A binder at this site on large ribosomal subunit protein bL25 faces a mixed chemical problem. Aromatic and aliphatic side chains offer surface to bury, but among them lie polar side chains and exposed backbone groups, which need new hydrogen-bond partners when water is displaced.

Target sequence: MTIEIQAQQRADQGSSASRRLRRAGVVPGVVYGAGKAAVAISFDHNTLYYALQKEGFHSSILNLVIDGATEQVFVRDVQMHAFKPQVQHIDFQRVDANTVIEAKVPFKFINGEISPAVKMNGKIIGHLLNAAVVRCLPANLPAAIEVDLSTLVAGESVHLSSIKLPEGVEFASLRSGKDLSVARA

Starting nanobody: QVQLVESGGGLVQAGGSLRLSCTASGRTSNIGAMAWFRQAPGKERDRVSAIHFLFGKTWYHDSVKGRFTISRDNAKNTVYLQMNSLKPEDTAVYYCAAYVFRPRSPGDYDLYWGQGTQVTVSS

Folding the sequences together gives this model.
């Protein structure tokens, strides 16, 4: 399912206009990229906040509807208030099918309960990372990365290099030589 | 309505540690953030730390940075405050608070409070 979110194009730009929008419960944002001019947009705060809570919203390609016209985008940045649950600004980047992207994709840990570490030794499996940055073309972006823990033995770790990825997807940290531990028994 | 239950307060020597916990129950789906406040005798209630539920972003008052850590159990509506290197001036009633969205008032929220738990740091 492709997530859809409604926005309105806004004519007013700049810091004072943005401040007035936030006081009215409206979140300012921008969409840019793919060689097109940046477009200023706005959202109803609570509608946007509930959308941001959906699994995969910030790690998937979205249909952004601006005054009836649809663009494919992904979330680039979300600015939150320091301690209040208020979104202050949101950036979207347009999808370019031929440009490699980096996105943070969550792990889905499976079969830990049947692992030797748990079954034989009563260990608790620690999840050291819950997500990782991947590089891929937009069409290859996975919603989640499965990590099968069924063979994990007490005292062992699962590293990024041992995780099977879909074709066309690689971990960004492995590209830089960092083979991070993901789970440990 | 949201109910908050704190635990973990008590008496501790200066330099010691305590871990507070707060569990939210009731209509918890609209909680966007939780926070710890404290109120010393004769003083106003001050925000100590907060955590966003959306991305886990944390905030700390300068007086507790490096000593206190707020965290959340993602599987539960429970937040923790790990308090290390406690000082007598940390003595206060500690309150858990929840920021709860008003669905029909965009950007607005209600602040719900627990009953508080006493923390006393003896020198």

All structures and outcomes here come from computation, not experiment. Numbering is sequential along each chain and follows no antibody scheme. Each variant changes the running best, initially the starting nanobody.

## Variant 1

What happens on changing glycine 107 to serine in CDR3?

Prediction: The variant underperforms in silico, so glycine stays. The Gly107 backbone hydrogen-bonds to target Asn46 and Gln86, whereas the serine variant has no reliable pose. A side chain may crowd this close approach.

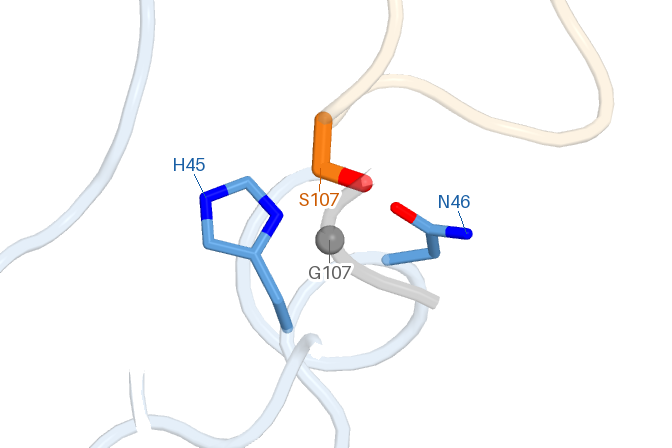
Glycine 107 to serine near target His45 and Asn46, with the old residue gray, the new orange and the target's blue. Each close-up shows one of several predicted models, with close polar atoms joined by dashes; only those that persist from model to model count as bonds in the text.

## Variant 2

What comes of changing leucine 54 to arginine, phenylalanine 101 to tyrosine and tyrosine 109 to tryptophan?

Prediction: The modelled interface deteriorates. Leu54 in CDR2 ordinarily rests against target Tyr49, Leu52, Gln53 and Met80, a largely nonpolar patch that may resist a charge. The variant cannot be placed confidently, however, and the two CDR3 changes could also be responsible.

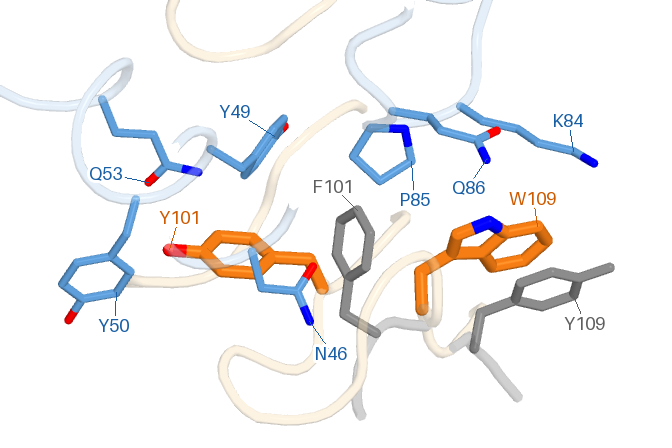
Phenylalanine 101 to tyrosine and tyrosine 109 to tryptophan, near target Tyr49, Lys84 and Pro85.

## Variant 3

How do glycine 32 to phenylalanine, histidine 52 to glutamine and leucine 54 to isoleucine fare together?

Prediction: Binding is predicted to be far worse. Gly32 in CDR1 had hydrogen-bonded through its backbone to target Tyr49, and a ring may not fit there. With no dependable pose and two CDR2 changes alongside, that remains a guess.

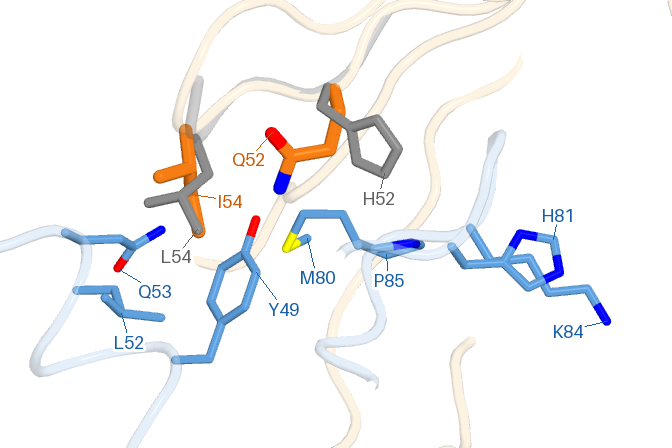
Histidine 52 to glutamine and leucine 54 to isoleucine, overlaid on the earlier pose near target Tyr49, Met80 and His81.

## Variant 4

What does phenylalanine 101 to alanine do alone?

Prediction: It is computed to be unfavorable. The CDR3 ring lies against target His45, Tyr49 and Pro85, while alanine makes no lasting contact. Binder Ala33 also loses target Pro85, and binder Pro106 loses target Asp44. A methyl group seems too small for this space.

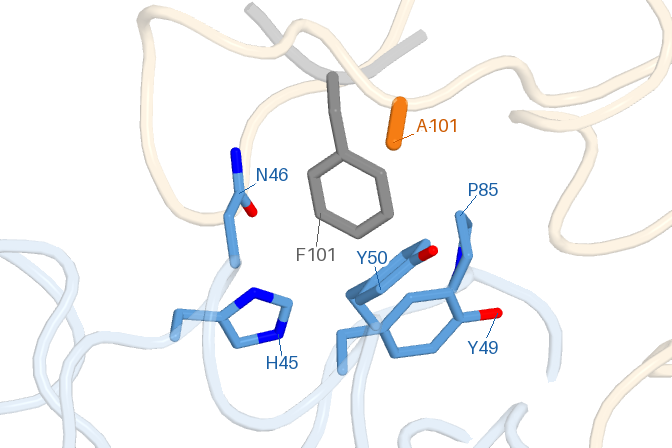
Phenylalanine 101 to alanine, near target His45, Tyr49 and Pro85.

## Variant 5

What if phenylalanine 101 to alanine comes with isoleucine 31 to threonine and leucine 54 to isoleucine?

Prediction: The variant is less likely to bind, by the model. Ile31 in CDR1 had only grazed target Gln53, while the other two positions supplied substantial packing. The new pose is too uncertain to show what survives, and the starting design remains the running best.

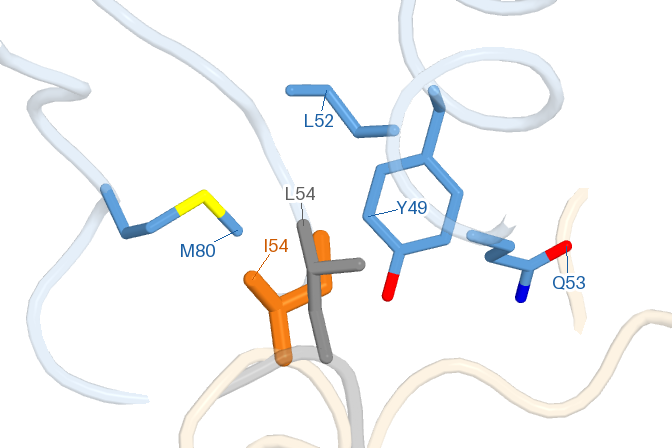
Leucine 54 to isoleucine, overlaid on the earlier pose near target Tyr49, Leu52 and Met80.

## Variant 6

What follows from histidine 52 to glutamine, arginine 102 to serine and proline 103 to isoleucine?

Prediction: The modelled interface improves, and all three changes carry forward. Like histidine, Gln52 contacts target Met80 and Phe83 and bonds to the His81 backbone, but its other backbone partner shifts from Ala82 to Lys84. A flexible amide, both donor and acceptor, may suit this loop. In CDR3, position 102 loses its backbone bond to target Asn46 and Ile103 finds no steady partner, so the contacts do not clearly explain the gain.

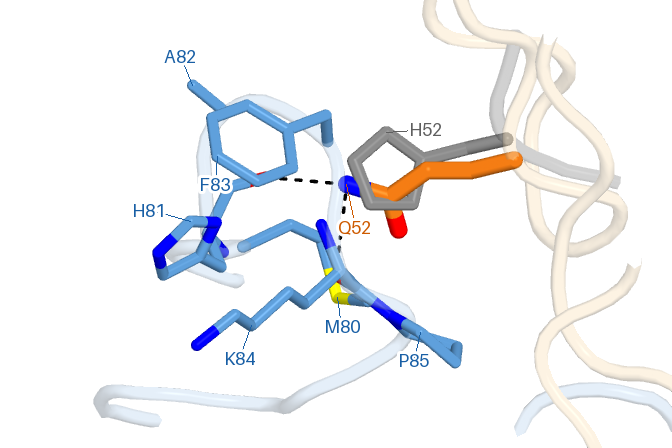
Histidine 52 to glutamine, near target Met80, His81, Ala82 and Lys84.

## Variant 7

How does proline 106 to serine affect the design?

Prediction: It outperforms in silico and becomes the running best. This CDR3 proline only skimmed target Gly25, Asp44 and Asn46. Serine settles against target Asn46 and hydrogen-bonds to Asp44 and the backbone of His45 and Asn46. Its hydroxyl and backbone NH, both absent in proline, probably suit this polar start of a helix.

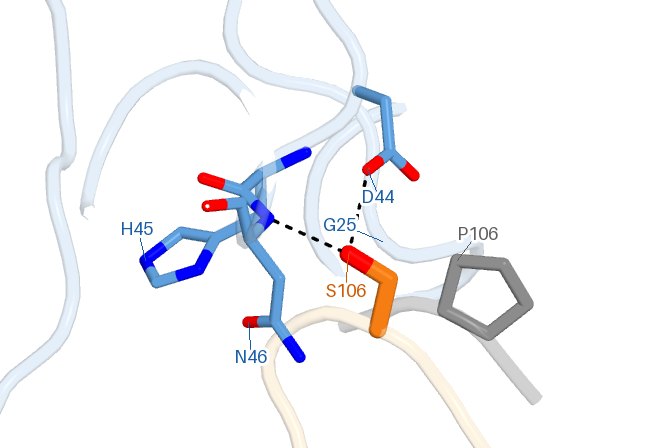
Proline 106 to serine, near target Asp44, His45 and Asn46.

## Variant 8

What about leucine 54 to valine, serine 106 to proline and glycine 107 to alanine?

Prediction: The modelled interface deteriorates sharply. Val54 keeps leucine's partners, and Ala107 keeps its backbone bonds while adding contact with target His45. Proline forfeits serine's hydrogen bonds, and binder Lys57 loses its bond to the target Met80 backbone. These polar losses probably contribute.

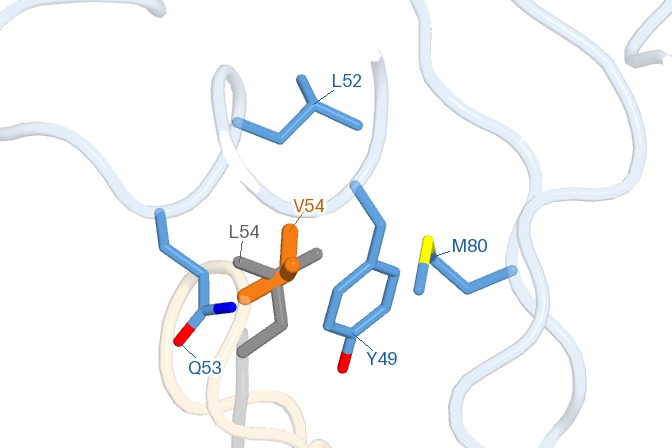
Leucine 54 to valine, near target Tyr49, Leu52, Gln53 and Met80.

## Variant 9

What results from glutamine 52 to histidine, serine 102 to asparagine and serine 106 to proline?

Prediction: This combination is expected to bind worse. His52 bonds to the backbone of target Ala82 in place of Lys84, and Asn102, like serine, merely brushes target Asn46. Binder Tyr109 loses its bond to target Lys84. Given variant 7, removing the Ser106 hydrogen bonds is a likely cost.

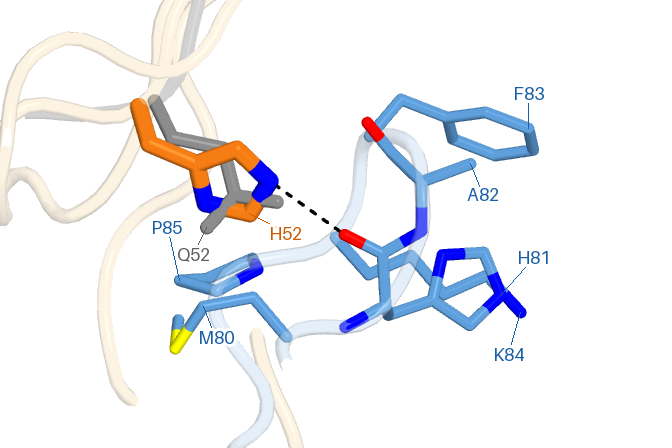
Glutamine 52 to histidine, near target His81, Ala82 and Lys84.

## Variant 10

How does the design respond to leucine 54 to phenylalanine, serine 105 to aspartate and serine 106 to aspartate?

Prediction: It underperforms heavily in silico, and no trustworthy pose emerges. Ser106 had bonded to target Asp44, so new carboxylates nearby may be repelled. Phenylalanine could also overfill the space that leucine occupied.

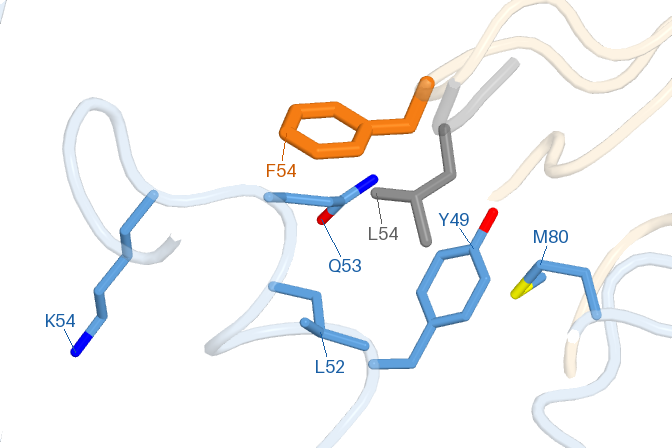
Leucine 54 to phenylalanine, overlaid on the earlier pose near target Tyr49, Leu52 and Met80.

## Variant 11

What is the effect of phenylalanine 55 to tyrosine, phenylalanine 101 to leucine and tyrosine 109 to leucine?

Prediction: The variant is predicted to bind better and becomes the running best. In CDR2, Tyr55 gives up target Leu52 but keeps His58, Val78 and Met80, adding a hydrogen bond to His58. Leu101 retains target Tyr49 and Pro85 and adds Asn46 and Tyr50. Leu109 loses the hydrogen bond to target Lys84 but lies along Lys84, Pro85 and Gln86. Binder Gln52 and Ser102 gain hydrogen bonds too. The leucines may fit these contours better than flat rings, though no change is isolated.

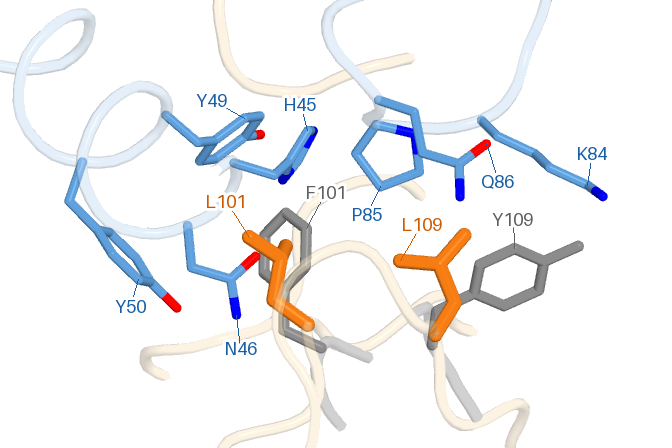
Phenylalanine 101 to leucine and tyrosine 109 to leucine, near target Tyr49, Tyr50, Lys84 and Pro85.

## Variant 12

Where does tyrosine 55 to threonine lead?

Prediction: The change is computed to be strongly unfavorable. Tyrosine covered target His58, Val78 and Met80 and bonded to His58, whereas threonine scarcely reaches Met80. Nearby, binder Lys57 loses its hold on target Met80, His81 and Ala82. A hydroxyl apparently cannot substitute for the ring's reach and bulk.

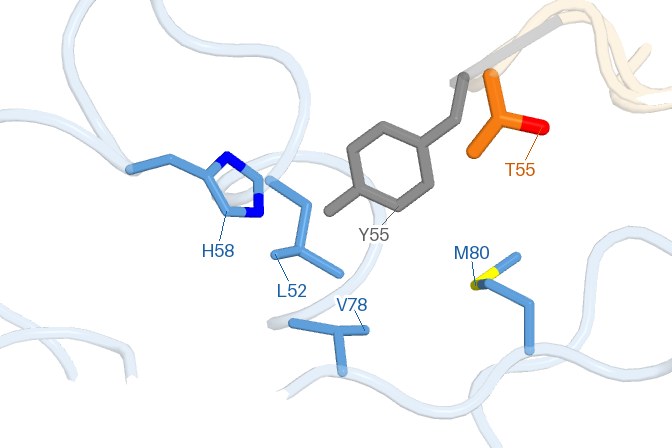
Tyrosine 55 to threonine, near target His58, Val78 and Met80.

## Variant 13

How does glycine 32 to glutamine fare?

Prediction: By the model, binding becomes much less likely. Glycine lightly touches target Tyr49 and Pro85, and with glutamine the complex has no reliable arrangement. Together with variant 3, this suggests little room for a large side chain.

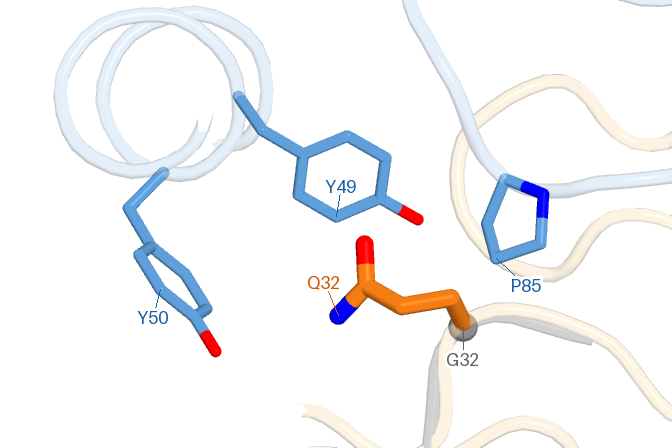
Glycine 32 to glutamine, overlaid on the earlier pose near target Tyr49, Tyr50 and Pro85.

## Variant 14

What happens with leucine 54 to glutamate, tyrosine 55 to phenylalanine and glycine 107 to phenylalanine?

Prediction: Far worse binding is predicted, with an uncertain pose. Glutamate brings charge to leucine's nonpolar patch, Phe55 lacks the hydroxyl for bonding to target His58, and Phe107 adds bulk where the backbone met target Asn46 and Gln86. Any of these could contribute.

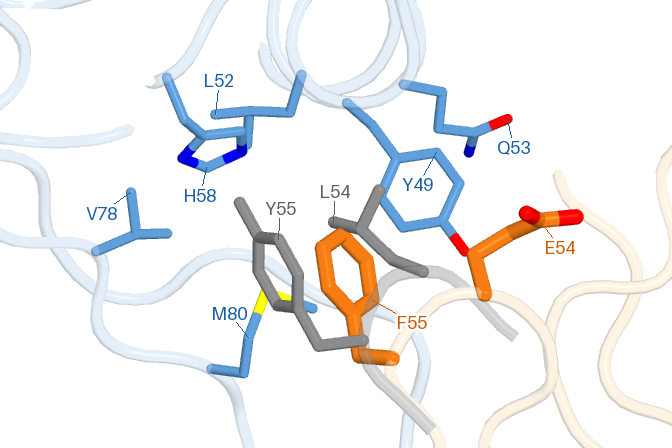
Tyrosine 55 to phenylalanine and leucine 54 to glutamate, near target Tyr49, His58 and Met80.

## Variant 15

What does tyrosine 99 to methionine do in CDR3?

Prediction: The modelled interface is essentially unchanged, and the running best keeps tyrosine. Both side chains lean on target Lys84 and Pro85, suggesting that nonpolar contact matters more here than the ring or hydroxyl.

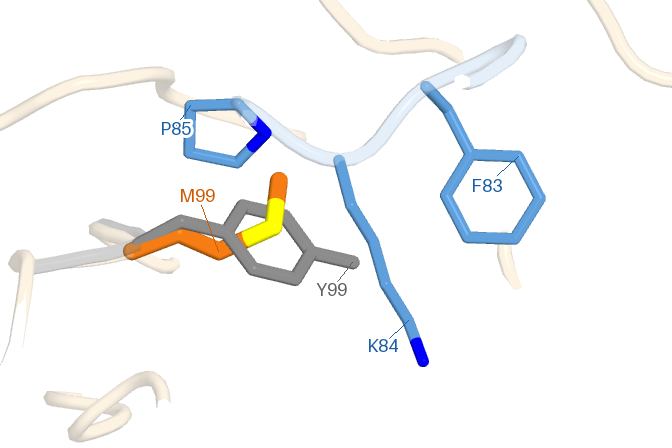
Tyrosine 99 to methionine, near target Phe83, Lys84 and Pro85.

## Variant 16

What comes of asparagine 30 to isoleucine, alanine 50 to leucine and leucine 109 to tryptophan?

Prediction: The trio underperforms in silico. Ile30 in CDR1 loses the hydrogen bond to target Tyr50, and Trp109 keeps target Lys84 but not Pro85 or Gln86. Leu50 in CDR2 gains packing against target Phe83 while binder Gln52 loses it, perhaps through competition for space.

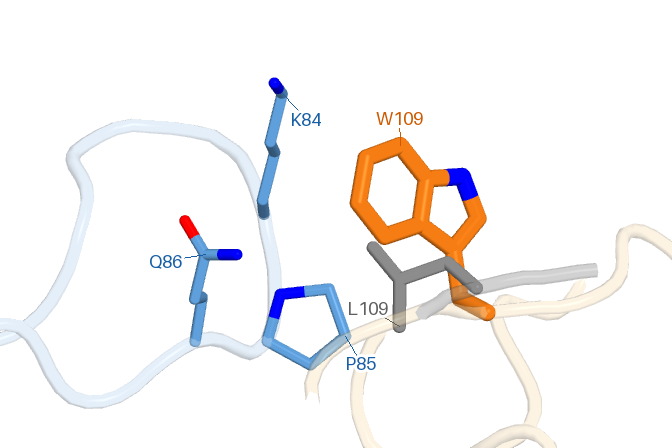
Leucine 109 to tryptophan, near target Lys84, Pro85 and Gln86.

## Variant 17

How about alanine 50 to leucine, leucine 101 to tryptophan and leucine 109 to isoleucine?

Prediction: The modelled interface deteriorates greatly. Leu50 again reaches target Phe83, but Trp101 loses target Asn46 and Pro85, and Ile109 loses target Lys84. Binder Lys57 also drops its bonds to the target backbone. Shape seems to count for more than added hydrophobic bulk.

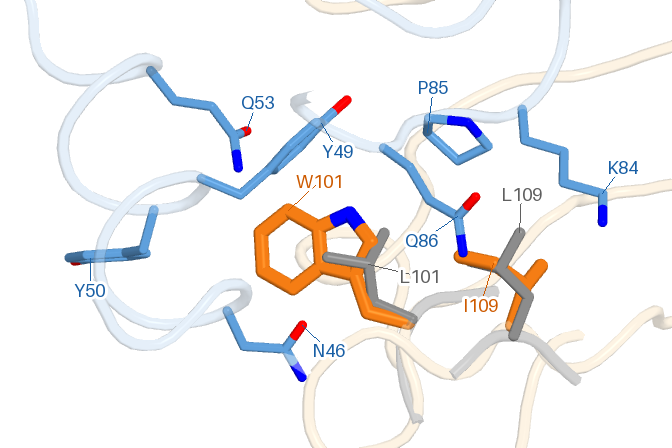
Leucine 101 to tryptophan and leucine 109 to isoleucine, near target Asn46, Tyr49, Lys84 and Pro85.

## Variant 18

What follows from asparagine 30 to aspartate?

Prediction: Computed binding stays about level, and asparagine is retained. The similarly shaped aspartate also hydrogen-bonds to target Tyr50. Binder Gln52 and Lys57 lose bonds to the backbone of target Lys84 and His81, respectively, without evident cost.

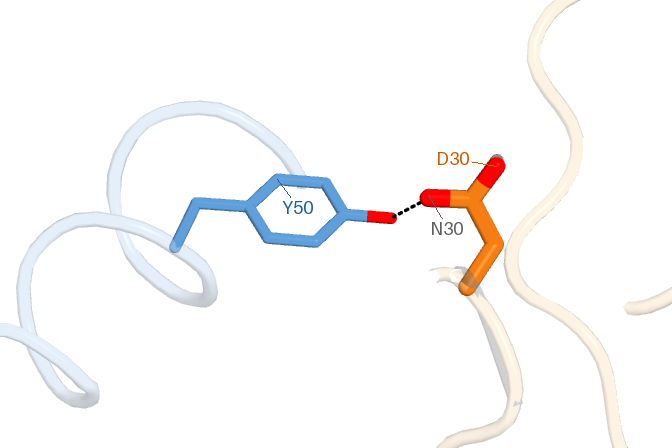
Asparagine 30 to aspartate, beside target Tyr50.

## The overall best

Variant 11, which includes the changes from variants 6 and 7, is the overall best. Its interface is modelled with confidence, and it is predicted to bind far better than the starting nanobody.

Final sequence: QVQLVESGGGLVQAGGSLRLSCTASGRTSNIGAMAWFRQAPGKERDRVSAIQFLYGKTWYHDSVKGRFTISRDNAKNTVYLQMNSLKPEDTAVYYCAAYVLSIRSSGDLDLYWGQGTQVTVSS

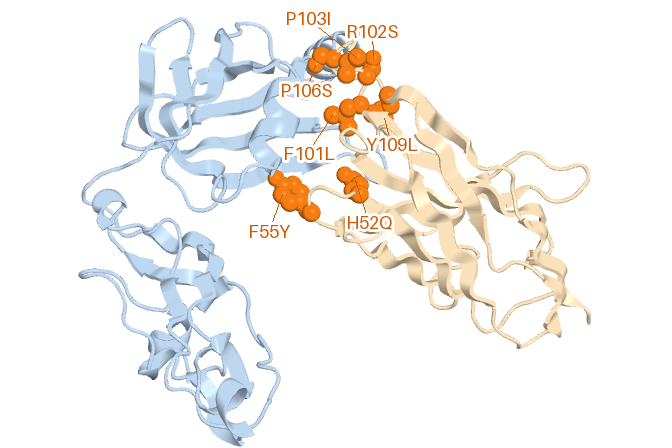
The final complex, with the target pale blue, the binder pale orange and side chains that differ from the start as orange spheres.

## What does this target want from a binder?

The predictions favor fitted nonpolar packing: binder Leu54 against target Tyr49, Leu52 and Met80, Leu101 spanning target Tyr49 and Pro85, and Leu109 along target Lys84 to Gln86. These leucine preferences rest on combined changes. Binder position 55 favors a ring, with tyrosine also bonding to target His58, while position 99 accepts tyrosine or methionine.

Around that packing, the predictions favor hydrogen bonds, most clearly from binder Ser106 to target Asp44 and the adjoining backbone. Binder Gln52 and Lys57 engage the backbone around target His81, and either asparagine or aspartate at binder position 30 serves target Tyr50.

They also favor keeping binder Gly32 and Gly107, and avoiding short side chains at 55 and 101 or proline at 106. Charge at 54, aspartates at 105 and 106, and tryptophan at 101 or 109 look unfavorable too, though each appears only alongside other changes.